A methionine flanked by a glycine and an alanine marks this site, on a loop of the ribonuclease P protein component from Zavarzinella. The binder is a 122-residue nanobody, numbered sequentially along its chain. All structures and outcomes here are computed, not measured.

Target sequence: MPRFRPYEHLRRAADFQAVYDRRRSAANGILVVYARENGMAYSRVGLSVSKKFGSAVRRNRIRRLLREAYRLSKEELPTGYDFVLVPRPRDDYALGDIRESLGKLVKQAVKKIEKDAQEPKPAEEPT

Starting nanobody: QVQLQESGGGLVQAGGSLRLSCAASGNISRIYASGWYRQAPGKERELVAGISRTGYTNYADSVKGRFTISRDNAKNTVYLQMNSLKPEDTAVYYCAVYKYSGSTWGRSEEYWGQGTQVTVSS

Predicted starting complex, target first:
Amino acid sequence: MPRFRPYEHLRRAADFQAVYDRRRSAANGILVVYARENGMAYSRVGLSVSKKFGSAVRRNRIRRLLREAYRLSKEELPTGYDFVLVPRPRDDYALGDIRESLGKLVKQAVKKIEKDAQEPKPAEEPT
Amino acid sequence: QVQLQESGGGLVQAGGSLRLSCAASGNISRIYASGWYRQAPGKERELVAGISRTGYTNYADSVKGRFTISRDNAKNTVYLQMNSLKPEDTAVYYCAVYKYSGSTWGRSEEYWGQGTQVTVSS
């Protein structure tokens, strides 16, 4: 059974900033996913829920749904990344739709990172 | 099926330096992260430094600015340069590597070295 352990939470502002500074993300109508390689055995997940999302009750509910979606999906998702999840405001949320978006968007963001490592090199740098 | 050979530990005076090495051999494909952990007597094993396949690093707060992790891909070797050593750094240091298992990203295997003692005297 998958678990979402305390050490898998991204908590520090500097760590969130490092993810944003990597500038690799994917989005749809439900969710934005930012990603960065972290050099660890496991992935970490941070949640960024805007005050514009709604009341504290609404924000806490979406945080719970996002954590559950990640917990249920993590065995299918890449390890070794820090992710930041940013939900988009909507009238309602179904856990299944969030899980589907999370899976697709994480893979899209990670593929962009993998392409960075394979970027063709311009012919000007001597080595 | 990954073998790890650690070296570079020993006894050093406070303020001194050591360089740990960890050479990986065997089935080293799909390694996505490598790192150093340490365990002091009476404490839990903790991450010291990690490095991704693409060179991104992470450090424990207690070692930032003093320790540097690096890798040599040609030799499949990960290094930990430890400068400005303190008695608090005394521990058994373990090399670890993590590789993806099979075709899925969500499964991984971990491999550990035997450990090397680092003792920093005051």
């Amino acid at each position: 059974m998958p678990r979402f352990r305390p050490y898998e939470h991204l908590r520090r502002a500097a760590d969130f900033q490092a993810v944003y500074d990597r500038r690799r993300s994917a989005a749809n109508g439900i969710l934005v996913v930012y990603a960065r390689e972290n050099g660890m055995a496991y992935s970490r997940v941070g949640l960024s829920v805007s005050k514009k999302f709604g009341s504290a009750v609404r924000r806490n509910r979406i945080r719970r749904l996002l954590r559950e979606a990640y917990r249920l999906s993590k065995e299918e998702l890449p390890t070794g990344y820090d992710f930041v999840l940013v939900p988009r405001p909507r009238d309602d949320y179904a856990l299944g739709d969030i899980r589907e978006s999370l899976g697709k968007l994480v893979k899209q963001a990670v593929k962009k990172i993998e392409k960075d490592a394979q970027e063709p090199k311009p012919a000007e740098e001597p080595t | 099926q990954v073998q790890l050979q650690e070296s570079g530990g020993g006894l050093v005076q406070a303020g001194g330096s050591l360089r740990l090495s960890c050479a990986a051999s065997g089935n080293i494909s799909r390694i996505y992260a490598s790192g150093w952990y340490r365990q002091a007597p009476g404490k839990e094993r903790e991450l010291v430094a990690g490095i991704s396949r693409t060179g991104y690093t992470n450090y424990a707060d207690s070692v930032k600015g003093r320790f540097t992790i690096s890798r040599d891909n040609a030799k499949n070797t990960v290094y930990l340069q430890m400068n400005s050593l303190k008695p608090e750094d005394t521990a058994v240091y373990y090399c670890a590597v993590y590789k993806y298992s099979g075709s899925t990203w969500g499964r991984s295997e971990e491999y550990w070295g035997q450990g090397t003692q680092v003792t920093v005297s005051s």

The site comprises the target's N38–A41 loop, which carries that methionine, its L77–G80 loop, and nearby strands and helices. Every substitution is in the binder.

## Round 1: S52D

Against the starting design, S52D in CDR2 is predicted to make a far poorer binder. The serine grazes target E37 and G39, and the variant has no reliable pose. Aspartate probably brings its negative charge too close to E37.

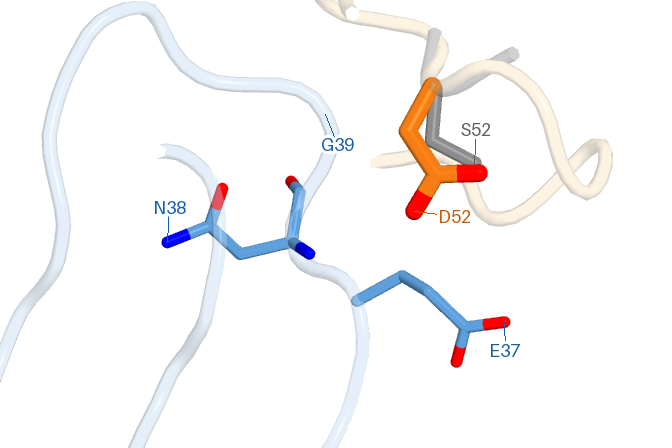
S52D laid onto the earlier pose near target E37, N38 and G39, with the old side chain gray, the new one orange and target residues blue. These views use one predicted model apiece and draw its polar contacts as dashes; the text counts only contacts that most of the models share.

## Round 2: Y32F/S52G

In silico, Y32F/S52G's affinity falls far below the starting design's. Y32 in CDR1 lies against target A41, T79 and G80, hydrogen-bonding to T79 and the A41 backbone. The variant cannot be placed with confidence. Losing the tyrosine hydroxyl may be responsible, though glycine could also loosen CDR2.

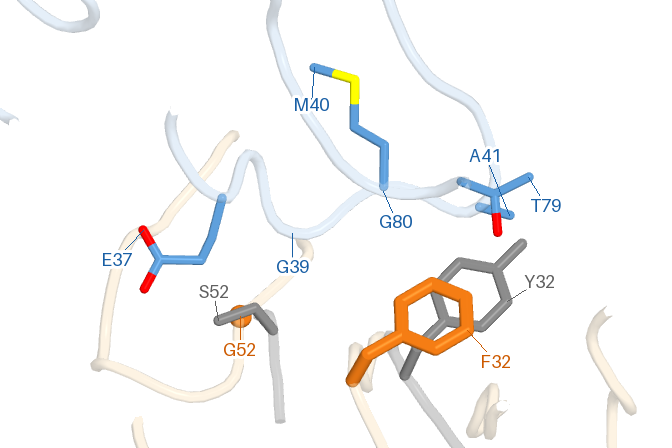
Y32F/S52G with target E37, G39, A41, T79 and G80.

## Round 3: G50T

Built from the starting design, G50T is modelled as much the weaker binder. This CDR2 glycine just reaches target G39, and no dependable pose emerges with threonine. A branched side chain may not fit so close to the loop.

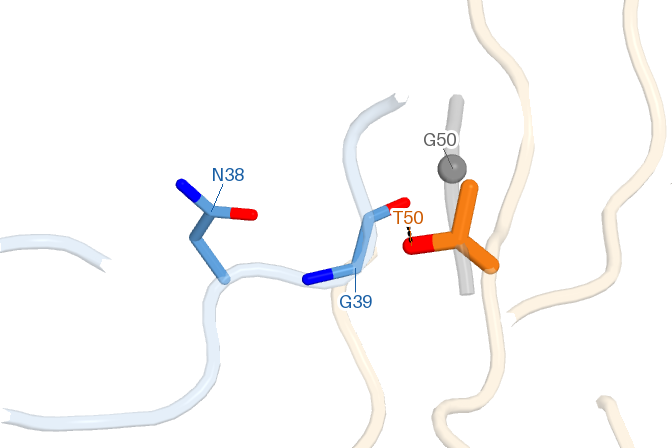
G50T beside target N38 and G39.

## Round 4: Y56V/Y100F

Y56V/Y100F is predicted to bind less well than the starting design. Y56 in CDR2 rests on target R22 and E37 and hydrogen-bonds to R22, while Y100 in CDR3 bonds to the target's T79 backbone. The new pose is uncertain, but neither replacement side chain can make those bonds, a plausible cost.

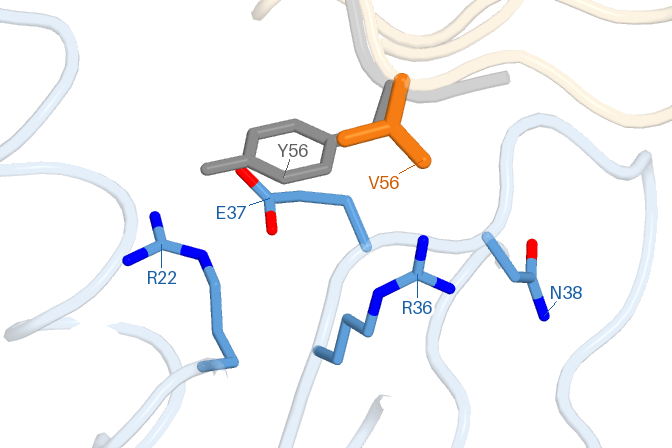
Y56V near target R22, R36, E37 and N38.

## Round 5: Y98I

With Y98I in CDR3, computed affinity is about level with the starting design, which is retained. Both side chains contact target A41. The pose shifts: binder Y37 takes over Y32's hydrogen bond to the A41 backbone, and Y32 takes over Y100's to the target's T79 backbone. These exchanges may roughly cancel.

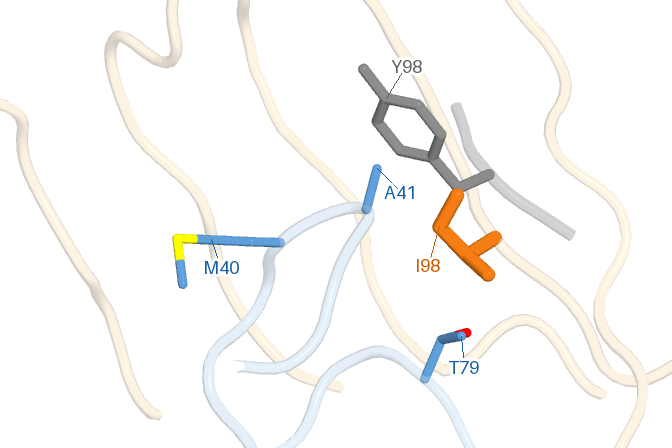
Y98I with target M40, A41 and T79.

## Round 6: Y100R

Made from the starting design, Y100R is the stronger predicted binder and becomes the best design so far. Arginine keeps the hydrogen bond to target T79's backbone and adds one to its side chain. Elsewhere, binder T57's backbone gains a bond to target R36. The guanidinium group's multiple donors seem well suited to the oxygens of T79.

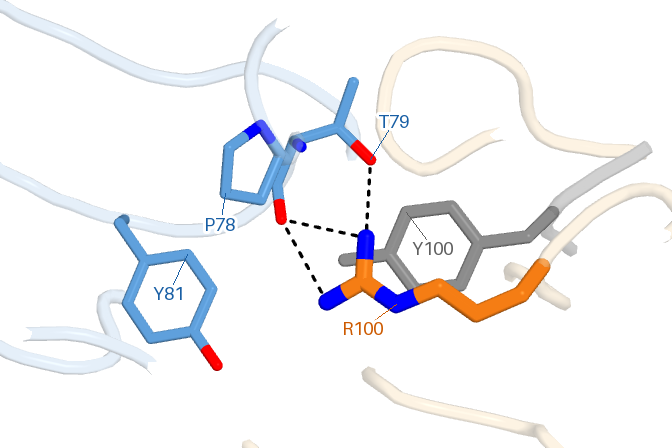
Y100R beside target P78, T79 and Y81.

## Round 7: G50K/S52M

Against the best design so far, G50K/S52M is expected to leave a far poorer binder. G50 skims target G39, and S52 now rests against target E37. The variant finds no convincing pose, perhaps because long side chains crowd this close approach of CDR2.

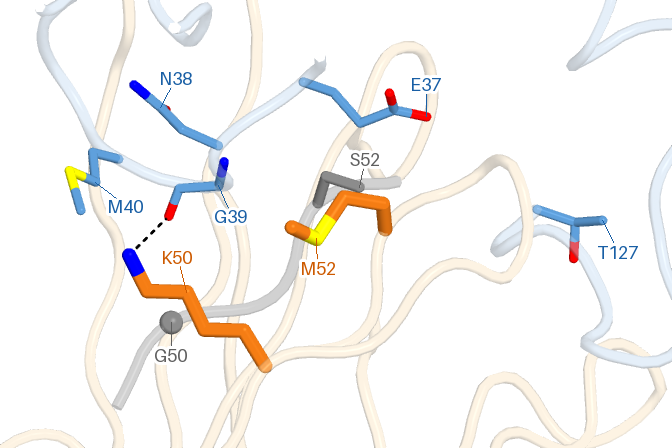
G50K/S52M near target E37, N38, G39 and M40.

## Round 8: I31A/A33S

The modelled affinity of I31A/A33S, both in CDR1, is about on par with the best design so far, and the pair is not kept. Position 31 has no steady target contact either way. A33 leans on target G39, whereas serine hydrogen-bonds to that backbone and touches M40. The pose shifts, gaining a salt bridge from binder R53 to target E114 but losing backbone bonds from binder T57 and W105, possibly an even trade.

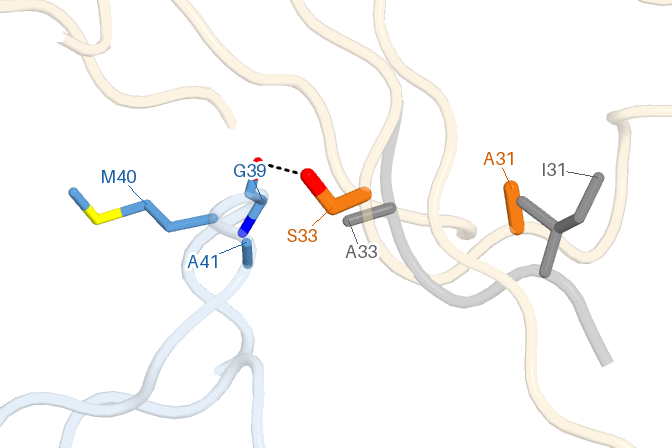
I31A/A33S with target G39, M40 and A41.

## Round 9: Y98F/G106Y

Built on the best design so far, Y98F/G106Y is the stronger binder in the model, and both CDR3 substitutions carry forward. F98 preserves the contact with target A41. Position 106 exchanges a backbone hydrogen bond with target L77 for packing against E76 and L77, and binder A33 gains contact with target M40. The ring's added surface may outweigh the lost bond, though this round cannot separate the substitutions.

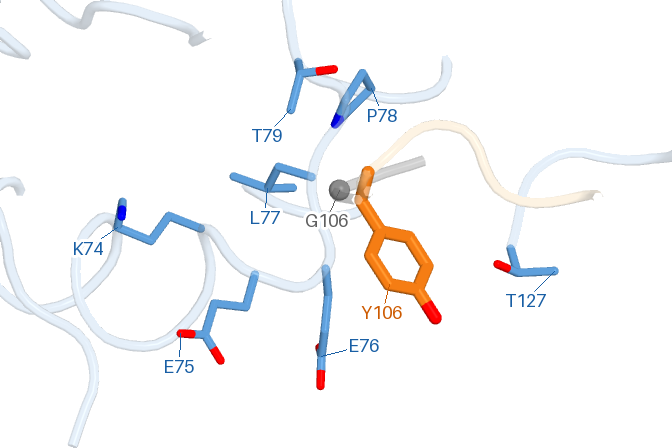
G106Y along target K74 through T79.

## Round 10: I51Q

I51Q in CDR2 is predicted to weaken the best design so far. Either residue only brushes target G39, so direct contacts do not explain the decline. The effect may be indirect: binder Y32 loses its packing against target A41, and binder W105 its backbone pairing with target T79.

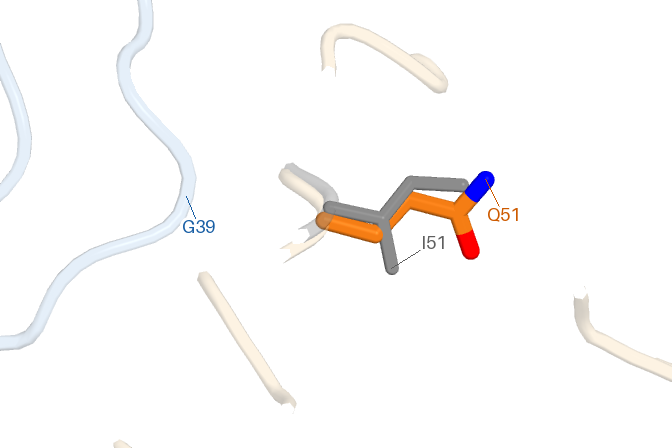
I51Q near target G39.

## Round 11: S52N/W105Y

In silico, S52N/W105Y's affinity drops far below that of the best design so far. S52 adjoins target E37, while W105 in CDR3 covers target P78, K107 and V110. The variant has no trustworthy pose. A smaller ring may cover this largely nonpolar patch poorly, or asparagine may crowd E37.

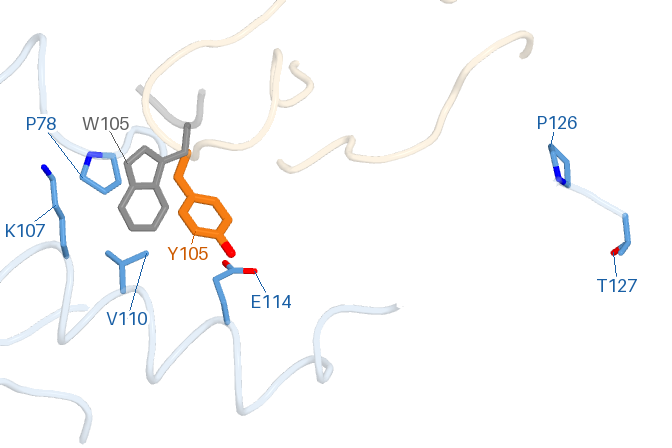
W105Y with target P78, K107, V110 and E114.

## Round 12: Y56D/F98M

Derived from the best design so far, Y56D/F98M is the weaker predicted binder. Y56 spans target R22, R36 and E37; aspartate forms a salt bridge with R36 but sits near the like-charged E37. M98 still meets target A41. The pose shifts, and although further salt bridges appear, binder Y32 loses its hold on A41. The new charge pairs apparently do not repay what is lost.

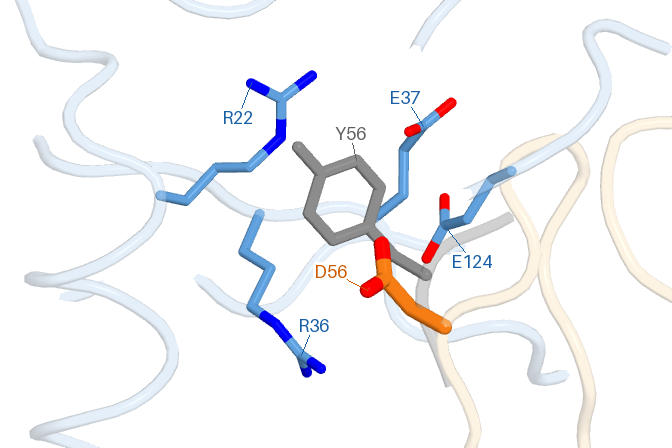
Y56D beside target R22, R36 and E37.

## Round 13: A33L/T54V

Against the best design so far, A33L/T54V is predicted to give a much poorer binder. A33 nestles against target G39 and M40, and T54 in CDR2 hydrogen-bonds to target E37 and touches A117. No reliable pose results. Leucine may be too bulky, and valine lacks threonine's hydroxyl; either could matter.

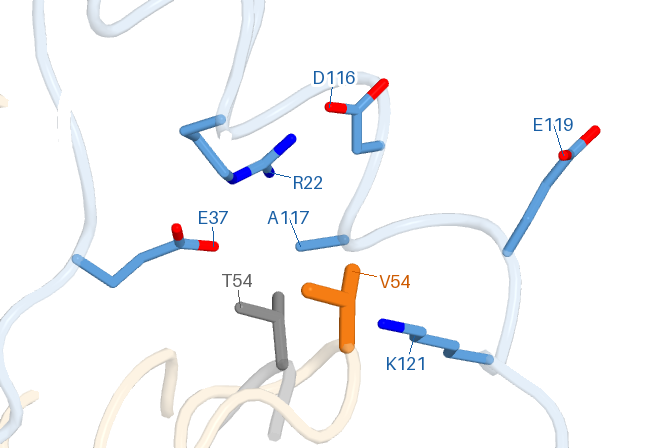
T54V near target R22, E37 and A117.

## Round 14: R100K/T104L

Computed affinity for R100K/T104L declines relative to the best design so far. Lysine gives up arginine's hydrogen bonds to target T79 and only grazes E114. Position 104, also in CDR3, has no lasting target contact before or after, so the missing guanidinium is the likelier cause, though it is not isolated.

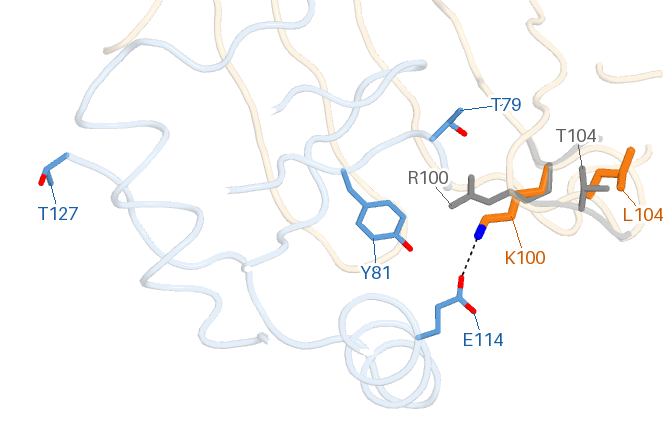
R100K/T104L with target T79, Y81 and E114.

## Round 15: Y32K/Y56P

Made from the best design so far, Y32K/Y56P is modelled as by far the weaker binder, with no settled pose. It removes both the ring bridging target A41 and T79 and the ring lying across R22, R36 and E37. Proline may also distort CDR2.

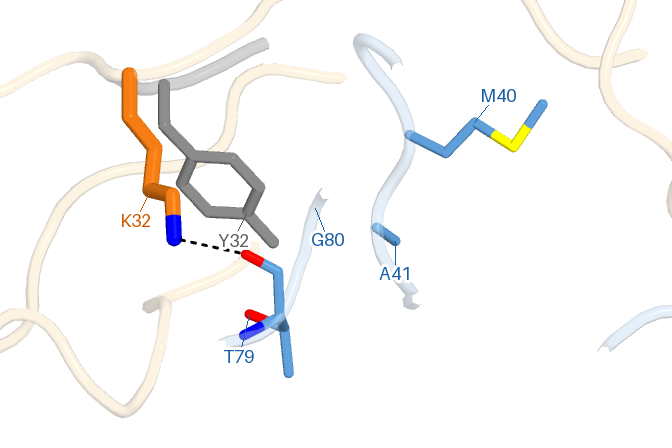
Y32K near target M40, A41, T79 and G80.

## Round 16: Y32R/S34D

Y32R/S34D in CDR1 is expected to bind far more weakly than the best design so far. Arginine hydrogen-bonds to the target's M40 backbone but loses tyrosine's contacts with A41, T79 and G80. Position 34 scarcely reaches target G39 either way, and binder W105 loses its backbone pairing with T79. Arginine seems unable to bridge the loops as tyrosine does, although the aspartate may contribute.

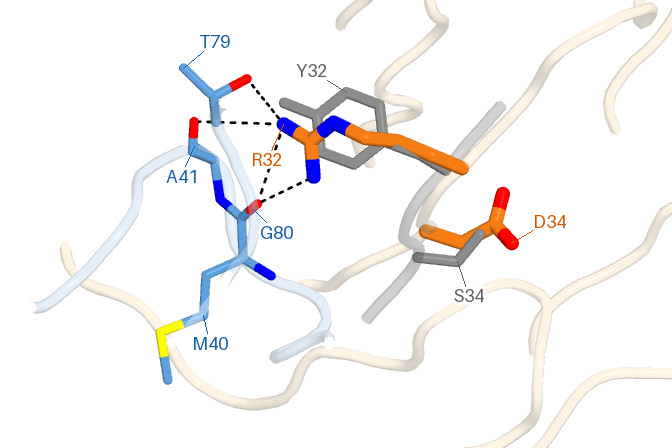
Y32R/S34D with target M40, A41, T79 and G80.

## Round 17: S103R/S108Y

In silico, S103R/S108Y improves affinity over the best design so far, and both CDR3 substitutions are kept. Position 103 makes no steady target contact with either residue. Y108 lies against target A41 and T79, which serine hardly reaches. Binder R53 gains a salt bridge to target E114, and binder Y106 trades target E76 for K74 and T79. Filling space between the loops plausibly helps, but R103 may share the credit.

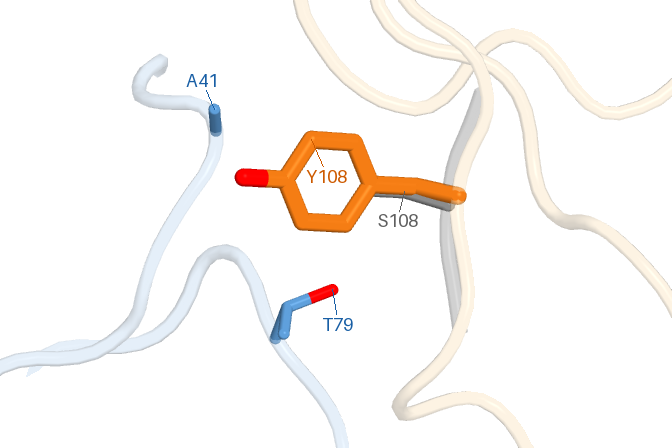
S108Y beside target A41 and T79.

## Round 18: Y106G

Built from the best design so far, the reversion Y106G is the weaker predicted binder. Glycine restores the backbone hydrogen bond with target L77 but forfeits the ring's contacts with K74, E75 and T79, and binder W105 loses a backbone bond to T79. This isolates the tyrosine's benefit, and suggests its packing is worth more than glycine's bond.

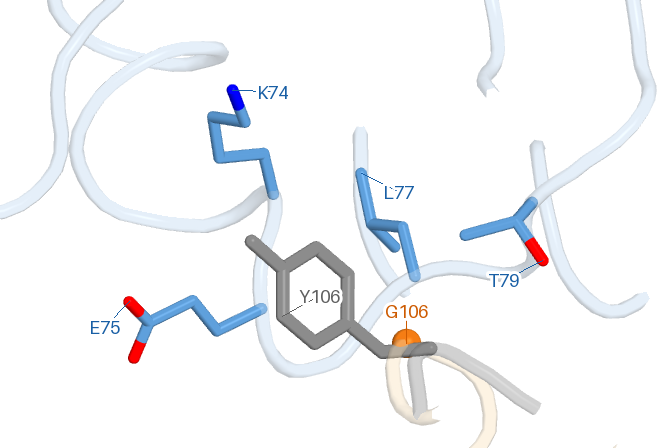
Y106G with target K74, E75, L77 and T79.

## What the target wants

The best design overall comes from round 17 and carries Y98F/Y100R/S103R/G106Y/S108Y. It is predicted to bind far better than the start, with a confidently modelled interface.

Final sequence: QVQLQESGGGLVQAGGSLRLSCAASGNISRIYASGWYRQAPGKERELVAGISRTGYTNYADSVKGRFTISRDNAKNTVYLQMNSLKPEDTAVYYCAVFKRSGRTWYRYEEYWGQGTQVTVSS

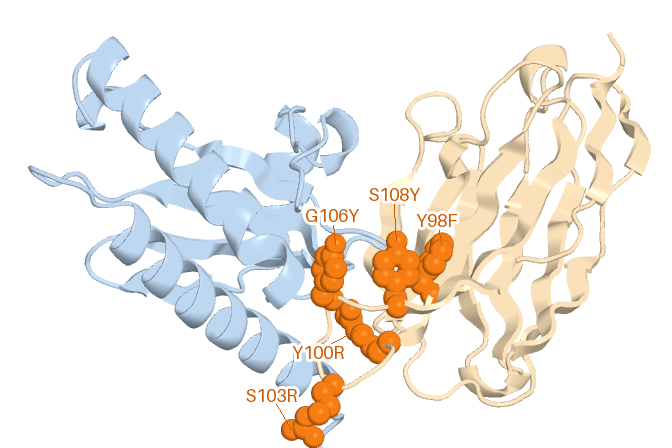
The whole final complex, target pale blue and binder pale orange, with side chains that differ from the start as orange spheres.

The predictions favor a binder that holds both target loops around A41 and T79. That means tyrosine at binder position 32 to bridge them, arginine at 100 to hydrogen-bond with T79, and tyrosine at 106 against the target's K74–T79 stretch. Tyrosine at 108, tryptophan at 105 over target P78 and V110, and T54 and Y56 around target E37 also look favorable, although each is changed only alongside another substitution. Position 98 appears to accept either an aromatic ring or isoleucine against A41.

Near target E37–M40, the predictions favor small binder residues: glycine at 50, serine at 52, and alanine or perhaps serine at 33, with isoleucine retained at 51. They argue against added bulk there, acidic side chains beside E37, and long basic side chains in place of Y32.